User: How can a nanobody cover the greasy side chains of a largely helical surface while accommodating the charged ones beside them? The target is a bacterial YubB ferredoxin-like domain-containing protein.

Target sequence: MGYRSEVGFACDPIVKEIIKTVSEWNKDLRQLINDGDDLTHDKEQGRWRWDWVKWYEGYPEIDTMERIMQFVENAEMQGLSYDSFGFIRIGEDYGDIEQKGAPFEFDLYVNRSVEI

Starting nanobody: QVQLQESGGGLVQAGGSLRLSCAASGSTFSEYIAGWYRQAPGKEREFVAGISDEGSTLYADSVKGRFTISRDNAKNTVYLQMNSLKPEDTAVYYCAVESPRDVLLFLYSGKGYAYWGQGTQVTVSS

In silico complex, binder last:
Amino acid sequence: MGYRSEVGFACDPIVKEIIKTVSEWNKDLRQLINDGDDLTHDKEQGRWRWDWVKWYEGYPEIDTMERIMQFVENAEMQGLSYDSFGFIRIGEDYGDIEQKGAPFEFDLYVNRSVEI
Amino acid sequence: QVQLQESGGGLVQAGGSLRLSCAASGSTFSEYIAGWYRQAPGKEREFVAGISDEGSTLYADSVKGRFTISRDNAKNTVYLQMNSLKPEDTAVYYCAVESPRDVLLFLYSGKGYAYWGQGTQVTVSS
């Protein structure tokens, strides 16, 4: 029940440390991170995937993650920039695709197929 | 609204110890994150130590191993035990609390809605 999304997120080491620190201090974000698949293959980058998640405005864990992305996009700390992370959300509707940061720079992109 | 009052500052010789206290009033303290900041003359206010509503702690590198933050939710109080004090620890120390929802700004920018005390002077003589 409820509209679900597939979400991918990847980031530089500085953003990874922010997320880890915030999740130690904010139980809502911690739950989101723990529910995700940690796909970190590069020991310095962060990589997470959520295959079936209610990515809703107003949910505390989602709002917290969205605040982190905005903090990074706005370069509110030295060493951050728009391209310090990549984010893609694909909703249940085929045209519902949301992207933030620079996902392509992290090899994060939409992959689709055609069935005939 | 939360009101905060720091105490326990004073003059101490290098190598000495002080214990700062911060008493909170007006709300449920146990739901807030809490921390200590300091400001030396001519410098910007800097993070010293923080403690989450669940007891997780974080320290600035300059004080790690010498300072210990703790909290007593029954007394609505947060503490900073300062050991092995150095002249460079001389500053006005401020207590602050914030909602866990705003931890990003509390820890990394010192901005956001935080309640601050009036400060207590710590002076470390050589």

Model: It has to shield nonpolar surface from water without burying unpaired charges. In the starting model, all three CDR loops meet a site that includes the target's aromatic W25 and F71 and basic R30 and R67. Numbering runs sequentially along each chain, with no antibody scheme. Every structure and binding change here is computed, and none is confirmed by experiment. Each mutant is compared with the reference, the best design so far.

User: The binder's P100, in CDR3, makes a backbone hydrogen bond with the target's N26. Is P100H predicted to outperform the reference?

Model: No, it is predicted to underperform. The model cannot place this mutant reliably, so its contacts are unknown. Proline restricts the backbone, and losing it may loosen the loop that presents the hydrogen bond.

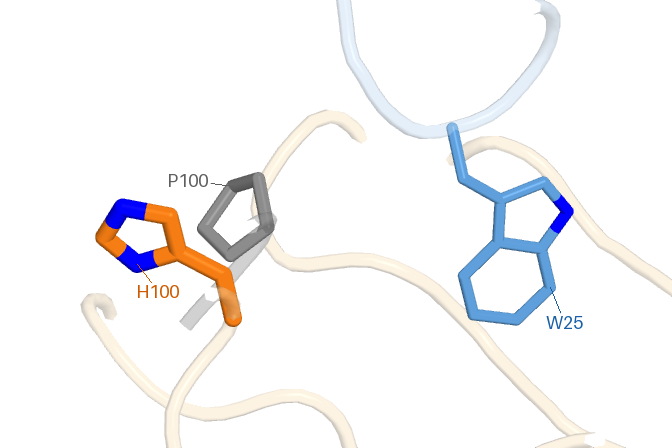
P100H near the target's W25, with the old side chain gray, the new one orange and target residues blue. These views use one predicted model apiece and draw its polar contacts as dashes; the text counts only contacts that most of the models share.

User: S56 in CDR2 grazes the target's E24 and W25, and L107 in CDR3 rests against W25. If the binder carried S56N/L107Q, would its predicted binding get stronger?

Model: No, it would weaken sharply, and no dependable pose emerges. A polar amide is plausibly a poor substitute for leucine against an indole ring, but the two mutations cannot be judged separately.

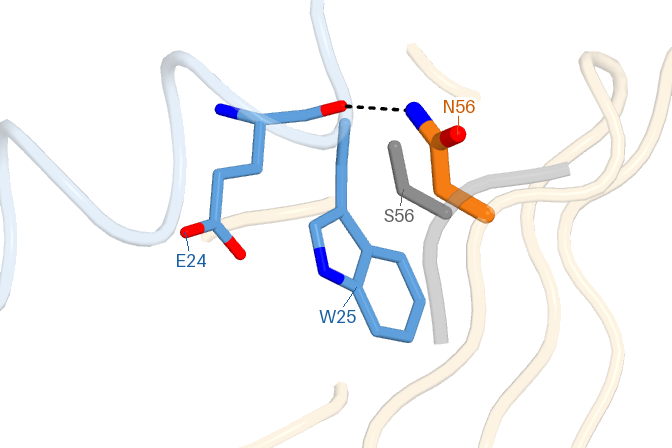
S56N with the target's E24 and W25.

User: In CDR2, G50 lightly touches the target's W25 and L58 lies against it. Does G50S/L58G hold on more tightly in the model?

Model: Seemingly not; its predicted grip loosens greatly, and its placement is uncertain. Serine adds bulk beside the tryptophan while glycine removes a side chain that covers it. Either could be responsible.

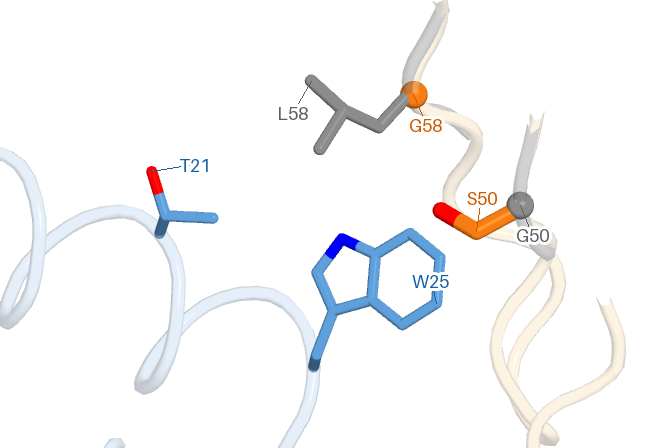
G50S/L58G laid onto the reference pose, with the target's T21 and W25.

User: The binder's S52, also in CDR2, sits against the target's W25, while S56 skims E24 and W25. What happens to predicted affinity with S52I/S56M?

Model: It falls steeply, with no trustworthy pose to inspect. Two larger side chains may crowd the tryptophan, though the blame cannot be assigned to either.

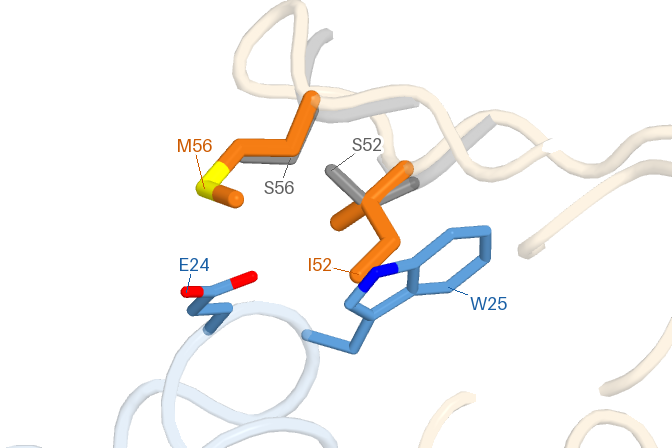
S52I/S56M laid onto the reference pose, with the target's E24 and W25.

User: Take that same S52, against the target's W25. Does S52P compromise recognition?

Model: No, predicted recognition is essentially unaffected, and the reference stays. P52 keeps the contact, while the binder's S56 gains a backbone hydrogen bond with W25 and its F106 settles against that residue, for no net benefit. The serine hydroxyl seems dispensable when the replacement is compact.

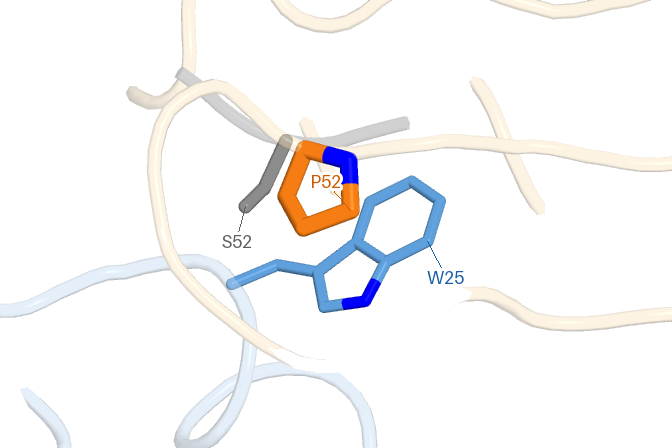
S52P with the target's W25.

User: The binder's L58 covers part of the target's W25. Is L58K better, worse or the same for binding?

Model: Better, by prediction, and it becomes the reference. K58 still lies against W25. Lysine's hydrocarbon stem can cover a ring while its charged tip stays in water, which may suit this spot. No new salt bridge appears, so the contacts leave the gain unexplained.

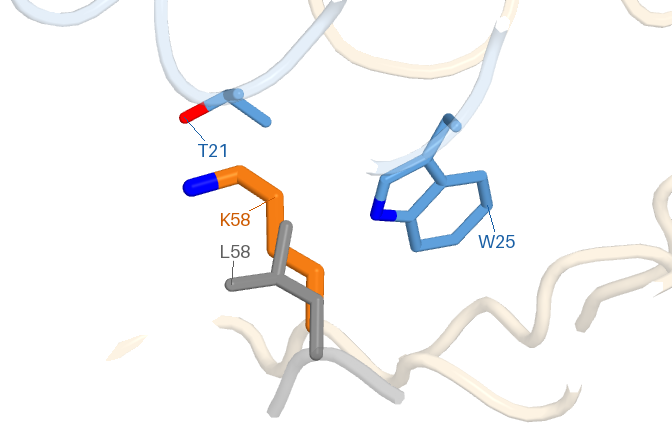
L58K with the target's T21 and W25.

User: S109 in CDR3 has no lasting contact with the target. Does adding S109A outperform the L58K reference?

Model: No, it underperforms in the prediction. A109 just brushes the target's F71, which does not account for the loss. The serine hydroxyl may help shape the loop or favor its exposure to water.

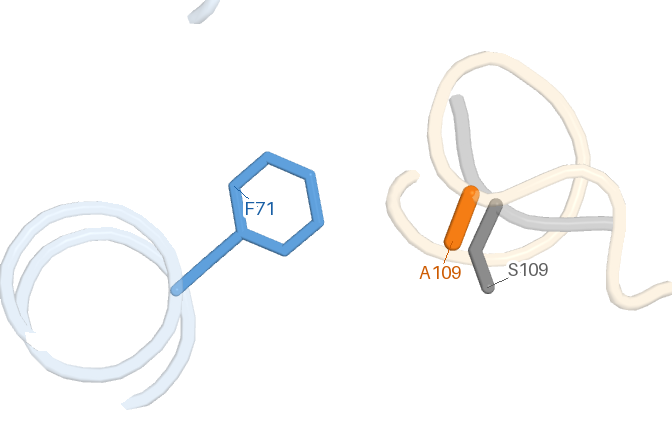
S109A with the target's F71.

User: Back to the binder's G50, at the fringe of the target's W25. If the reference carried G50S alone, would binding get stronger?

Model: No, it is expected to weaken drastically, and the model finds no convincing pose. Serine is thus damaging by itself, perhaps because only glycine leaves room for W25. That could explain the G50S/L58G result too, leaving the effect of L58G unknown.

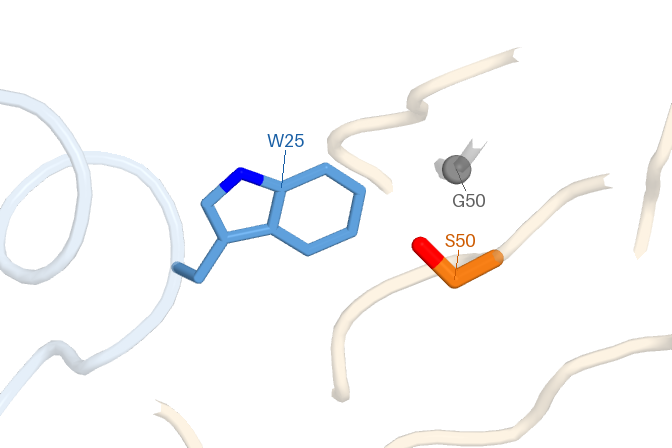
G50S with the target's W25.

User: Y113 in CDR3 makes no persistent contact with the target. Does the Y113A mutant hold on more tightly?

Model: Seemingly yes; its predicted grip tightens, and Y113A joins L58K in the reference. A113 has no steady contact either, so any benefit is presumably indirect. Removing the large ring might let CDR3 settle more easily into its bound shape.

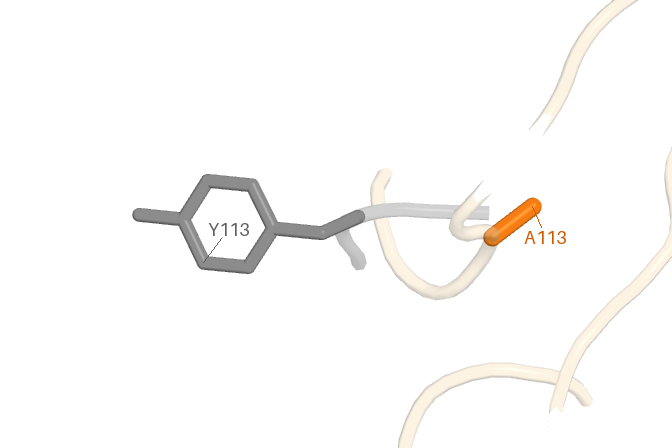
Y113A, with the previous binder laid onto the mutant's pose and no target residue close enough to draw.

User: R101 in CDR3 makes a backbone hydrogen bond with the target's R67, and their positive charges sit close together. What happens to affinity with R101E?

Model: Predicted affinity holds steady, so R101 stays. E101 retains the hydrogen bond and removes the pairing of like charges, but forms no salt bridge. That repulsion apparently costs little, and a backbone bond can survive a change of side chain.

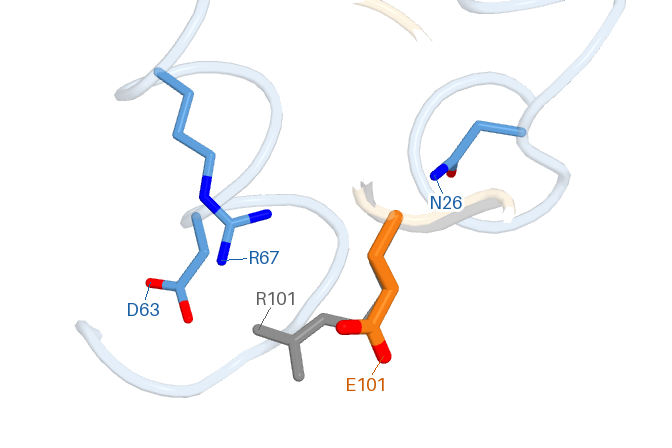
R101E with the target's N26, D63 and R67.

User: The binder's P100 and R101 make backbone hydrogen bonds with the target's N26 and R67, respectively. Does P100Q/R101M compromise recognition?

Model: Yes, predicted recognition is badly compromised. Q100 keeps the bond with N26, but M101 loses the one with R67 and leans on the target's P60, while the binder's L104 picks up V22. Losing the proline or the R67 bond could matter, and this pair cannot tell them apart.

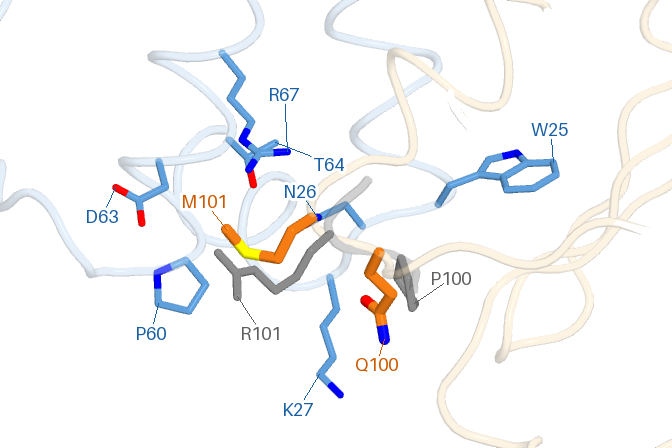
P100Q/R101M with the target's W25, N26, K27, P60, D63, T64 and R67.

User: Neither E98 nor S99, early in CDR3, touches the target consistently. Is E98A/S99T better, worse or the same?

Model: Better in the prediction, and both mutations enter the reference. Neither new residue makes a steady contact, but the binder's L104 now reaches the target's V22. The pair may adjust how the loop sits. Neither earns individual credit, and the V22 contact is an incomplete explanation, since P100Q/R101M gains it too.

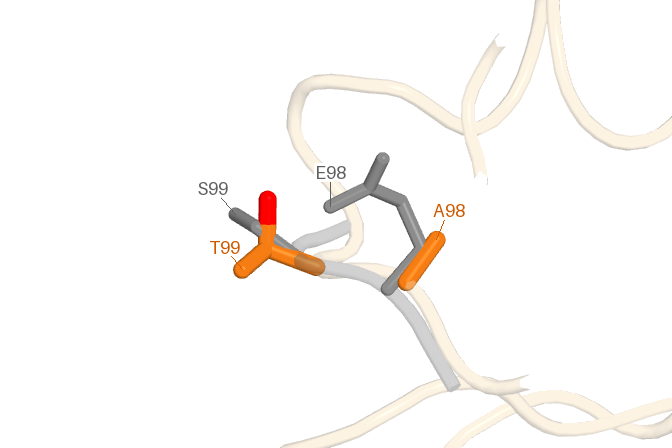
E98A/S99T, with no target residue close enough to draw.

User: In this reference, E54 in CDR2 lies along the target's K27 and forms salt bridges with K27 and R30. Does E54D outperform it?

Model: No, it is predicted to underperform. D54 only grazes the target's E24 and R30, and the salt bridges are gone. Aspartate has the same charge but is one methylene shorter, so reach probably matters.

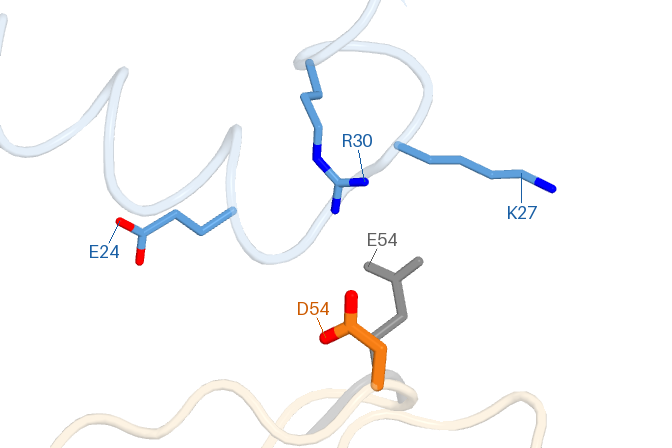
E54D with the target's E24, K27 and R30.

User: The binder's S52 still nestles against the target's W25. If it carried S52R, would binding get stronger?

Model: No, predicted binding would become much weaker. R52 touches W25 and hydrogen-bonds to the backbone of the target's E24, but brings positive charge close to R30. The binder's E54 loses its R30 salt bridge and its snug fit against K27, and S56 comes away from W25. With proline tolerated and the isoleucine-containing pair scoring poorly, this position seems to want a compact residue.

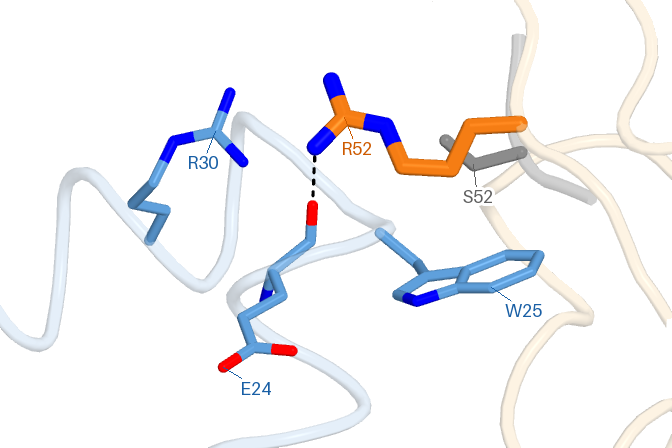
S52R with the target's E24, W25 and R30.

User: V103 in CDR3 fits against the target's V22 and W25. Does V103M hold on more tightly?

Model: Seemingly not; the modelled grip loosens. M103 keeps both contacts. The binder's S56 gains a hydrogen bond to the backbone of the target's E24, and its L105 and K111 meet E76, the latter through a salt bridge. However, E54 loses its hold on K27 and R30. The longer side chain may shift the binder, trading those salt bridges for less useful contacts.

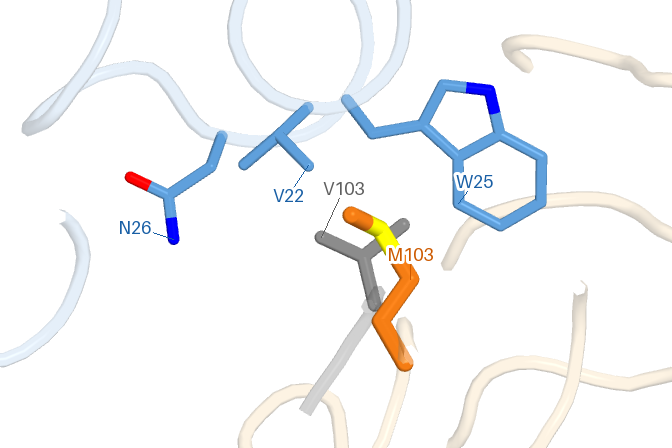
V103M with the target's V22, W25 and N26.

User: R101 still has its backbone hydrogen bond with the target's R67, with their like charges nearby. What happens to affinity with R101L?

Model: Predicted affinity falls. L101 rests against the target's D63, T64 and R67, but the backbone bond disappears. The binder's D102 gains a salt bridge with R67 and S56 bonds to E24's backbone, while E54 lets go of K27 and L104 leaves R67. Leucine and methionine both accompany loss of the R67 bond, whereas arginine and glutamate keep it, suggesting that a polar side chain helps hold the loop in place.

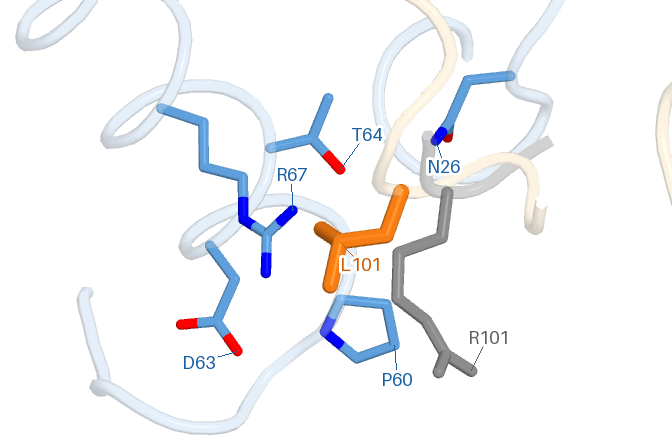
R101L with the target's N26, P60, D63, T64 and R67.

User: Which design comes out best overall?

Model: The one carrying L58K/E98A/S99T/Y113A. It is predicted to bind far better than the starting nanobody, with a confidently modelled interface, although only K58 among the changed residues steadily touches the target.

Final sequence: QVQLQESGGGLVQAGGSLRLSCAASGSTFSEYIAGWYRQAPGKEREFVAGISDEGSTKYADSVKGRFTISRDNAKNTVYLQMNSLKPEDTAVYYCAVATPRDVLLFLYSGKGAAYWGQGTQVTVSS

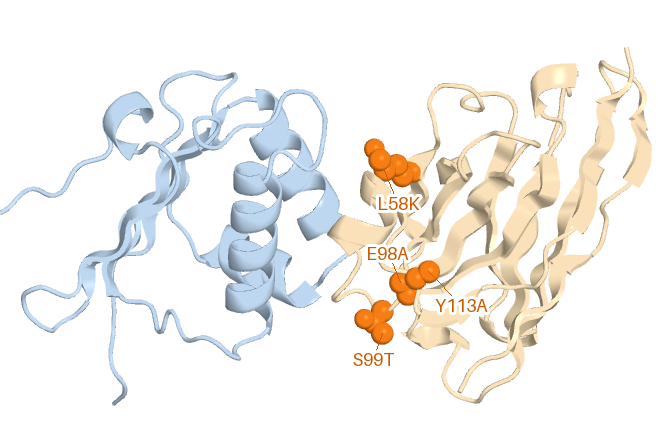
The final complex, with the target pale blue, the binder pale orange and side chains that differ from the start as orange spheres.

User: What does this target want from a binder?

Model: The predictions favor a close-fitting enclosure for the target's W25, built from the binder's I33, S52, S56, K58, V103 and L107. They prefer glycine at 50, a compact residue at 52, lysine over leucine at 58 and valine over methionine at 103. The binder's L104, L105 and Y108 cover the neighboring nonpolar surface of I18, V22, F71 and M77, though no mutant tests them.

At the polar edges, the predictions favor glutamate at binder position 54, long enough to reach the target's K27 and R30. They also favor proline at 100 and a charged residue of either sign at 101, preserving the backbone bonds with N26 and R67. Away from direct contact, they prefer serine at 109, alanine at 113, and A98 together with T99.

They argue against crowding W25, adding positive charge near R30, shortening E54 or making position 101 greasy. New contacts do not appear to repay the loss of E54's salt bridges.